Nanobody edits at the surface of a Planctomycetia WGR domain protein

A leucine on a β-strand lies in the middle of the site examined here, on a WGR domain protein from Planctomycetia. The strand runs on into a proline-containing loop and then short helices. The binder is a nanobody (VHH) of 114 residues. All structures and outcomes below are computed, and none comes from a binding measurement.

Target sequence: MENLIRLAFEAHSIELNRHRHYEITVGRDLFDDWTVAIRYGRVGAGGQAQRWAAKQTADVKRLVSERLRRRLTAKKRIGCPYRLVMLDSAPGLDAAAWLPRELMARFF

Starting nanobody: QVQLVETGGGLVQPGGSLRLSCTASGFTSNISFATWYRQAPGKQRELVAVIFVKTGSTNYTDSVRGRFTISRDNTKNMVYLQMNSLKPEDTAVYYCNVGSSRSWGQGTQVTVSS

Computed backbone of the complex, before any changes:
């Protein structure tokens, strides 16, 4: 398996004692399917993990966009917004094509 | 294997300016974005600015928007951070990255103090 793009987000509120992380990793598996791995939970804990695989990049991009839109409701749900803390990609990957500019700007 | 060298830091008064530079060597040619991060003592490293190479799009964290400008010289594999109107809270070690989060340079210290 090969990691191609990785996004890490964190949401913090001292007042509410909320310290959450959310990480999305796009990669390829041994069968040349695209993969999405999501890890999330409280900062410093083991948390939860989910994985998907897809044949088409469009399906991966749609999943990534859907999960990012869900993170935008965090302020209402947990009292603090997520912010991007890490952006990483493999050389040669057009990271902008995976990450819509307007949606990503919401996490700065 | 990528080597990153950050330069341009220093001691400056509030309201002053600095221009940081980042040189990447030992590097493959296909950078899709470049970033600047910073880390203040006792704090986690935070993302400051990003530039996407193909579109030229930029984003900045709220605390620096309008004061800092990230840019890239396509001909020299150089990434810059122009920092204007500096504040004491900008004091940190600044790190560049050109797409691989597993390679970090030593960083360059920026200190803003009266």
């Amino acid at each position: 398996m090969e990691n191609l793009i990785r996004l890490a987000f964190e949401a913090h509120s001292i007042e509410l004692n909320r310290h959450r992380h959310y990480e999305i990793t796009v990669g390829r598996d041994l069968f040349d399917d695209w993969t999405v791995a999501i890890r999330y939970g409280r900062v410093g804990a083991g948390g939860q993990a989910q994985r998907w695989a897809a044949k088409q990049t469009a399906d991966v991009k749609r999943l990534v966009s859907e999960r990012l839109r869900r993170r935008l409701t965090a302020k209402k749900r947990i009292g603090c917004p997520y912010r991007l803390v890490m952006l990483d990609s493999a050389p040669g990957l057009d990271a902008a094509a995976w990450l819509p500019r307007e949606l990503m700007a919401r996490f700065f | 294997q990528v080597q990153l060298v950050e330069t341009g830091g220093g001691l400056v008064q509030p309201g002053g300016s600095l221009r940081l530079s980042c040189t990447a060597s030992g590097f493959t040619s296909n950078i899709s974005f470049a970033t600047w991060y910073r880390q203040a003592p006792g704090k986690q490293r935070e993302l400051v600015a990003v530039i996407f190479v193909k579109t030229g799009s930029t984003n900045y964290t709220d605390s620096v928007r309008g004061r800092f400008t990230i840019s890239r010289d396509n001909t020299k594999n150089m990434v810059y951070l122009q920092m204007n109107s500096l504040k004491p809270e900008d004091t940190a070690v600044y790190y560049c990255n050109v797409g691989s989060s597993r390679s970090w340079g030593q960083g360059t210290q920026v200190t803003v103090s009266s």

Residues are numbered sequentially along each chain, not by an antibody scheme. In the starting model, binder F33, Y37 and F52 surround that leucine, target L87, while binder L47, V50 and N59 meet target F108. Each design is compared with the parent sequence, meaning the best one up to that point. Edits always refer to the binder.

Design 1. S57N, in CDR2, is predicted to impair binding. The serine hydrogen-bonds to target R101 and rests against it, whereas asparagine keeps only the packing. Its longer amide probably does not suit the geometry of that bond. The edit is dropped.

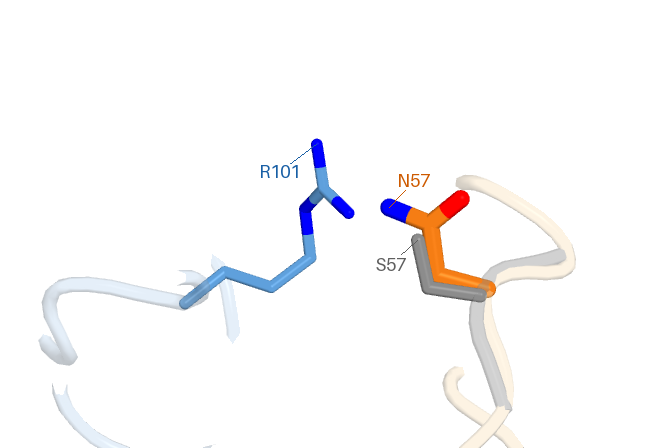
S57N beside target R101, with the old side chain in gray, the new one in orange and target residues in blue. In every panel, a dashed line is a polar contact in that particular model; only those that persist from model to model count as bonds in the text.

Design 2. With K54H, also in CDR2, predicted affinity falls. The lysine forms a salt bridge with target D94, which the shorter, mostly neutral histidine is poorly suited to replace. The variant cannot be placed reliably on the target, so this explanation is an inference. K54 stays.

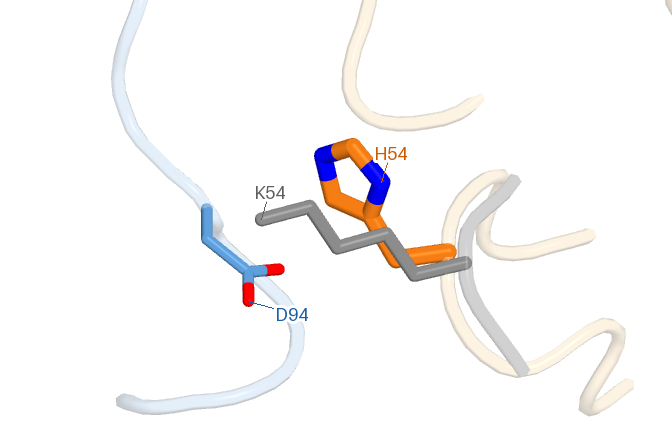
K54H and target D94.

Design 3. The CDR1 pair S32Q and F33G is predicted to impair binding severely. In the parent sequence, S32 hydrogen-bonds to the backbone of target L93, and F33 covers target L87, D88, S89 and A95. Glutamine adds bulk near the target loop, while glycine removes the ring. No dependable pose emerges to separate these effects, and both edits are discarded.

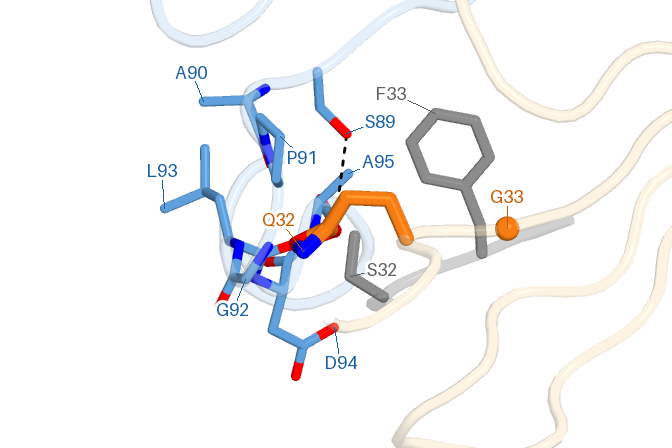
S32Q and F33G near target S89 to A95.

Design 4. Predicted affinity falls with S32G and S57A. Each edit removes a hydroxyl: G32 loses the bond to the target L93 backbone, A57 loses the bond to target R101, and each now only grazes its former partner. Either loss could account for the result. The parent sequence is unchanged.

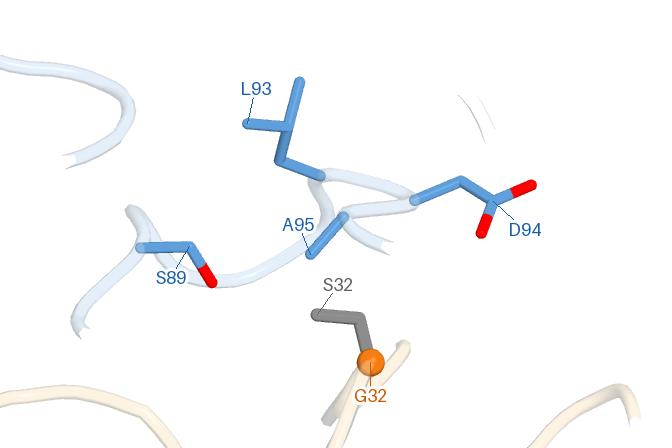
S32G beside target S89, L93, D94 and A95.

Design 5. T28I in CDR1 and F52R in CDR2 bring a large fall in predicted affinity. T28 has no stable contact with the target, but F52 lies against target L87 and A96. A charged arginine on this nonpolar patch is the likelier cause, although the edit is not isolated and the variant's pose is uncertain. Neither edit is kept.

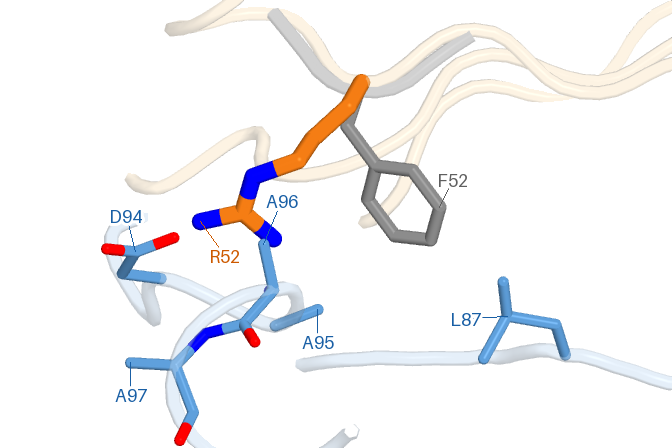
F52R near target L87, A95 and A96, with the two designs superimposed.

Design 6. S100G, in CDR3, is predicted to improve binding. The serine only brushes target D88 and S89, whereas the glycine makes a backbone-to-backbone hydrogen bond with target S89, taking over from binder G99. Binder S29 gains a bond to the backbone of target G92, while binder N30 loses its packing there and binder S101 loses its backbone bond to target D88. Glycine's flexibility may let the loop settle more comfortably against the strand. This design becomes the parent sequence.

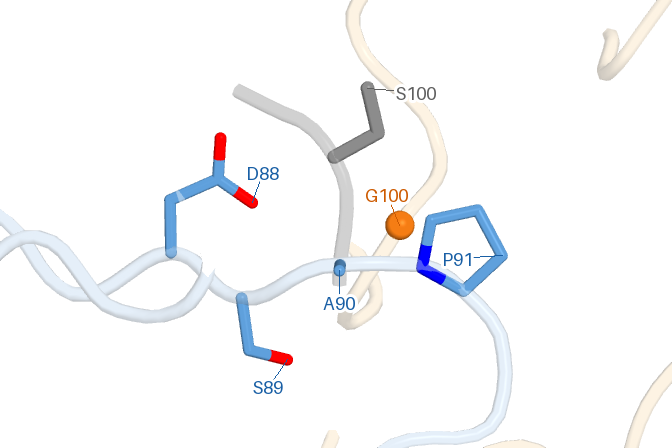
S100G alongside target D88, S89, A90 and P91.

Design 7. K54L together with G100L is predicted to impair binding strongly. Leucine at 54 cannot keep the salt bridge to target D94, and leucine at 100 may disturb the backbone pairing with target S89. The complex is not modelled reliably enough to tell which matters more, and both edits are dropped.

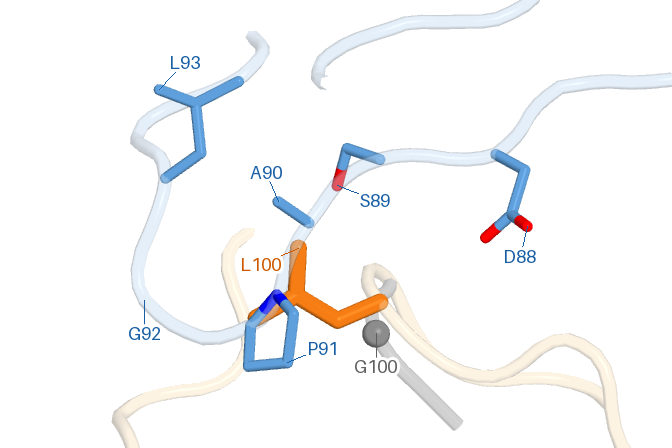
G100L near target D88 to L93, with the two designs superimposed.

Design 8. Predicted affinity rises with F33S and G100F. The ring at 33 gives way to a serine that hydrogen-bonds to target S89 through both backbone and side chain. The new ring at 100 spreads over target N3, L4, I5 and R6 as well as D88, S89 and A90. Binder S32 also gains a bond to target S89, and binder N30 pairs with the backbone of target G92, replacing the bond from binder S29. The small residue at 33 may let CDR1 approach more closely while F100 buries a broad surface, but the two contributions cannot be separated. Both edits enter the parent sequence.

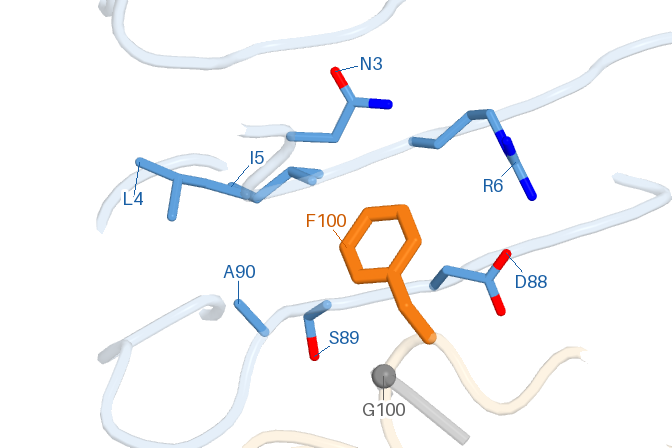
G100F with target N3 to R6 and D88 to A90, with the two designs superimposed.

Design 9. Combining F27Y, S32D, F52D and F100M makes predicted affinity fall sharply. In the parent sequence, F27 touches target P91, S32 bonds to target S89 and L93, and F52 covers target L87, A95, A96 and L99. The aspartates would bring charge into a snug polar site and a nonpolar patch, and methionine lacks the flat face of F100. With no trustworthy pose, no single edit can be blamed, and the set is discarded.

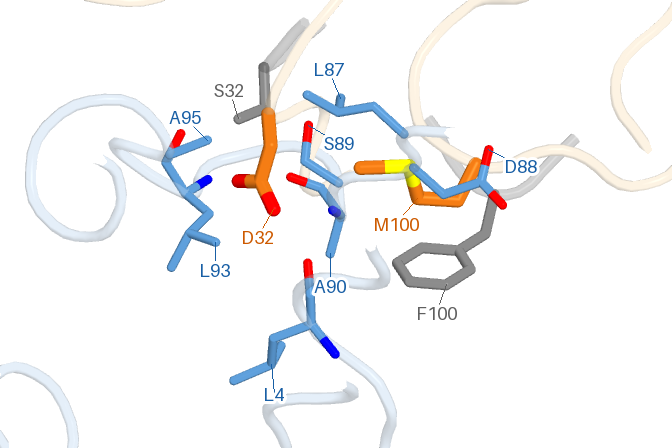
F100M and S32D near target L4, L87, S89 and L93, with the two designs superimposed.

Design 10. F52W alone is predicted to impair binding. Tryptophan still lies on target L87, A95 and L99 but loses A96. Since aromatic character is preserved, the patch appears to select for shape, with the smaller ring fitting better. F52 is retained.

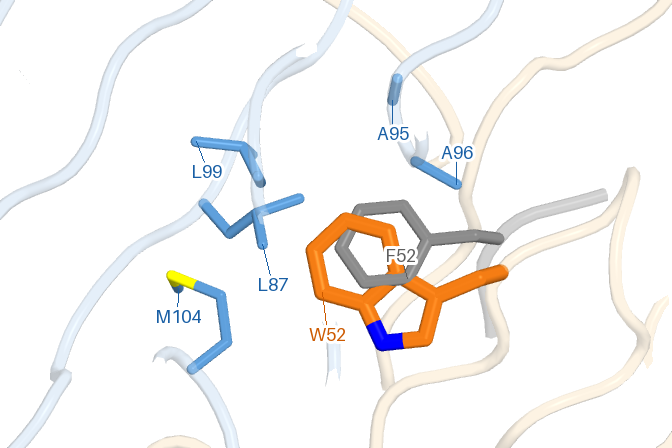
F52W among target L87, A95, A96 and L99.

Design 11. With T55R in CDR2 and F100N, predicted affinity falls. R55 reaches much farther than threonine and hydrogen-bonds to the backbone of target A96 and L99, though it sits near the like charge of target R101. N100 touches only target P91, giving up the broad surface under the ring, and CDR1 loses bonds to target S89 and G92. These losses plausibly outweigh the new bonds, and neither edit is carried forward.

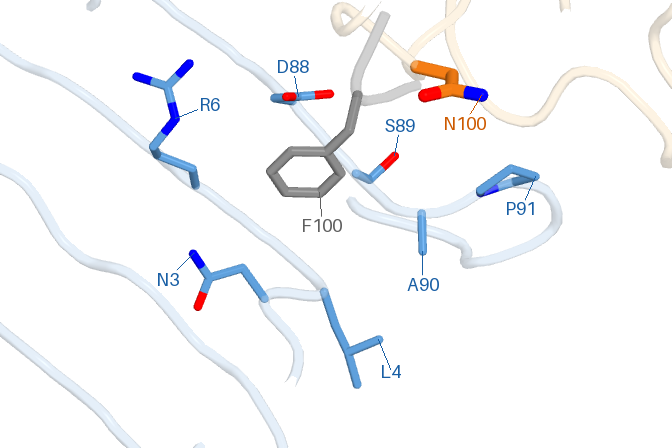
F100N near target N3, L4, R6, S89 and P91.

Design 12. A large fall in predicted affinity follows S32A and F100L. Alanine has no hydroxyl for the serine's bonds to target S89 and L93, and leucine, although hydrophobic, lacks the flat ring that spans target N3 to R6. No reliable pose is available to test either explanation. The parent sequence stands.

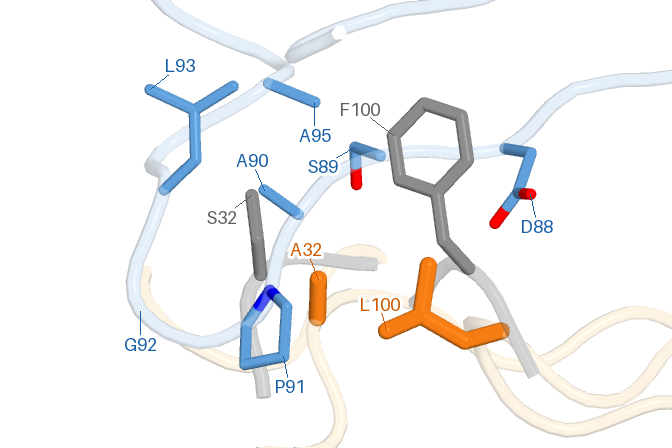
F100L and S32A near target D88 to L93 and A95.

Design 13. T35M, in CDR1, is predicted to impair binding severely. Both threonine and methionine touch target L87, but the neighbouring contacts shift. Binder S32 trades its bond to the target L93 backbone for one to the S89 backbone, binder S33 loses its backbone bond to target S89, and binder Y37 leaves target M86. The longer side chain probably crowds the middle of the interface, so T35 stays.

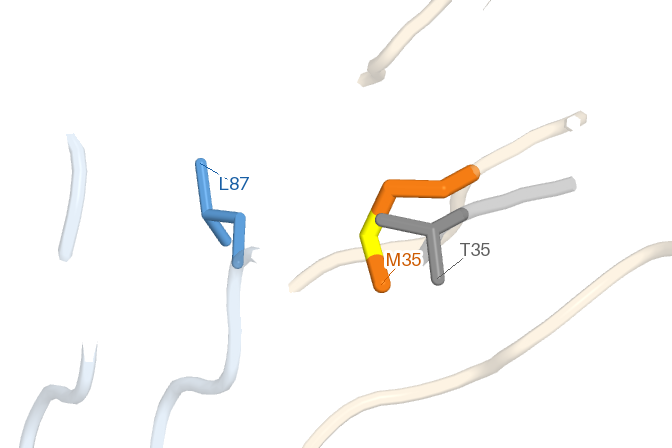
T35M against target L87.

Design 14. The set S29G, S33F, T55S and F100S is predicted to impair binding. G29 and S55 make only glancing contact with the target, while the other edits restore the starting residues. F33 returns to target L87, D88 and S89 without the serine's hydrogen bonds, and S100 bonds to target D88 through its backbone but leaves target N3 to R6. The result is consistent with the value of S33 and F100 as a pair, and the edits are dropped.

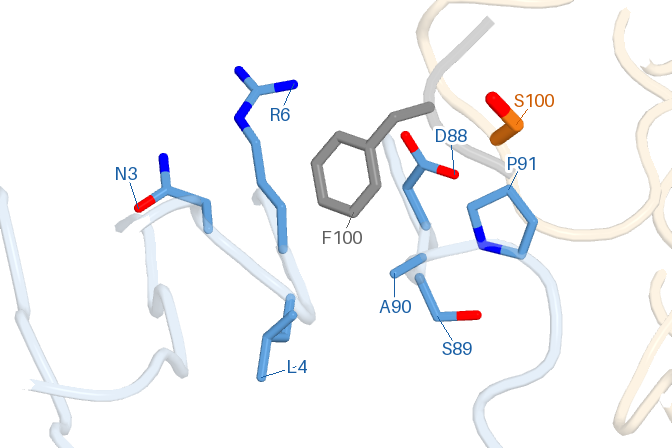
F100S near target N3, L4, R6 and D88.

Design 15. T35V and S57R are predicted to improve binding. Valine keeps the contact with target L87 and matches threonine in size, with a methyl in place of the hydroxyl. S57 by now scarcely reaches target R101, whereas R57 lies along it and hydrogen-bonds to the backbone of target L99, despite the nearby like charge. Binder V50 loses contact with target L87, and binder N97 loses a bond to target D88. A more nonpolar centre, the arginine's reach or both may explain the gain. Both edits join the parent sequence.

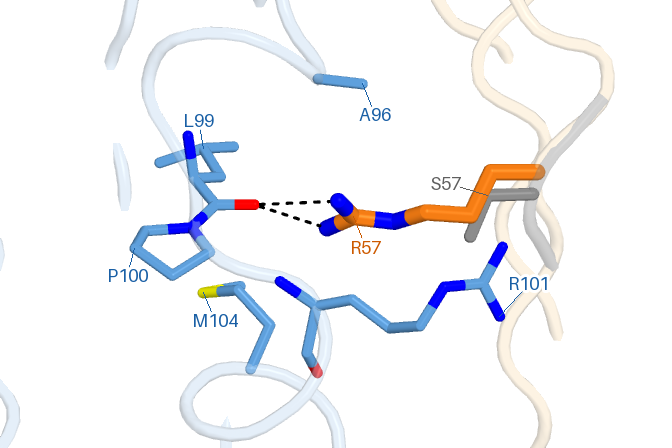
S57R near target A96, L99, P100 and R101.

Design 16. Predicted affinity rises with F27Y, S29G, N30S and S101I. Y27 rests on target P91 as phenylalanine does, G29 just brushes that proline, and S30 preserves the backbone bond to target G92. Position 101 of the binder has no lasting target contact before or after. The contacts do not explain the gain, but all four edits are carried forward.

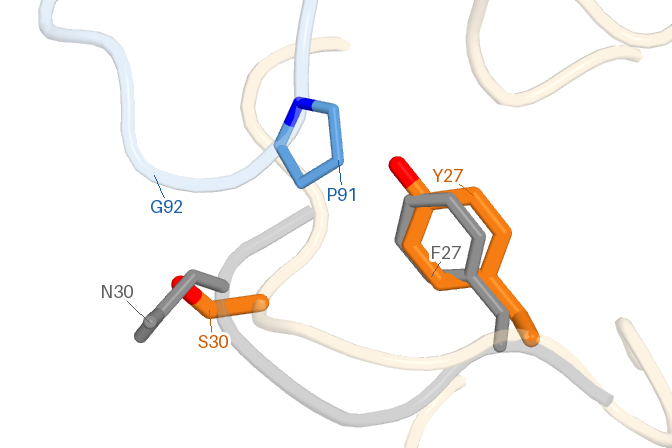
N30S and F27Y beside target P91 and G92.

Design 17. S32R makes predicted affinity fall steeply. The serine nestles against target P91 and L93, hydrogen-bonding to target S89 and the L93 backbone. Arginine is probably too large for this space, although its own placement cannot be modelled with confidence. The edit is discarded.

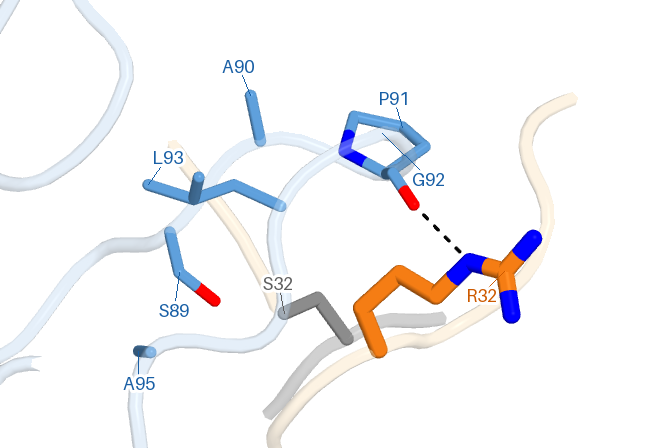
S32R near target S89 to L93 and A95.

The best sequence overall is design 16. It has a confidently modelled interface and a far higher predicted affinity than the start, from which it differs by F27Y, S29G, N30S, F33S, T35V, S57R, S100F and S101I.

Final nanobody: QVQLVETGGGLVQPGGSLRLSCTASGYTGSISSAVWYRQAPGKQRELVAVIFVKTGRTNYTDSVRGRFTISRDNTKNMVYLQMNSLKPEDTAVYYCNVGFIRSWGQGTQVTVSS

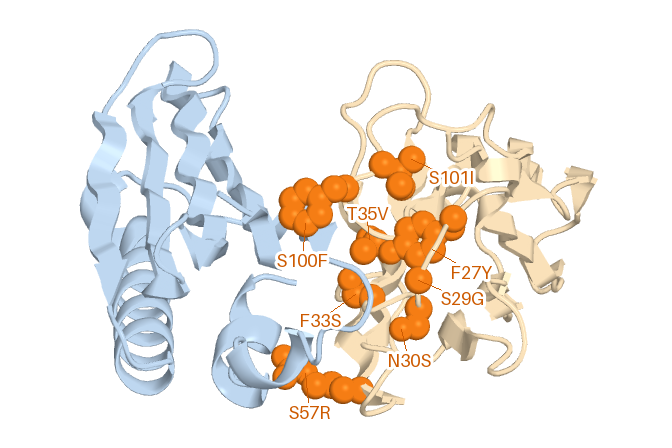
The final complex, with the target in pale blue, the binder in pale orange and side chains that differ from the start as orange spheres.

For this target, the predictions favor nonpolar side chains of well-matched size around target L87: a compact valine at binder position 35 and phenylalanine at 52. Binder Y37 bonds to the target L87 backbone, and binder L47, V50 and N59 cover target F108. Along target S89 to L93, they favor small residues that hydrogen-bond, with serines at binder positions 30, 32 and 33, accompanied by phenylalanine at 100 to reach target N3 to R6. In CDR2, they favor lysine at 54 beside target D94 and, as tested together with V35, arginine at 57, which bonds to the backbone of target A96 and L99 in the final model.

Single edits argue against methionine at binder position 35, tryptophan at 52, histidine at 54, asparagine at 57 and arginine at 32. Combined edits also suggest, less directly, avoiding charge at 52, loss of the serine at 32 and loss of the ring at 100.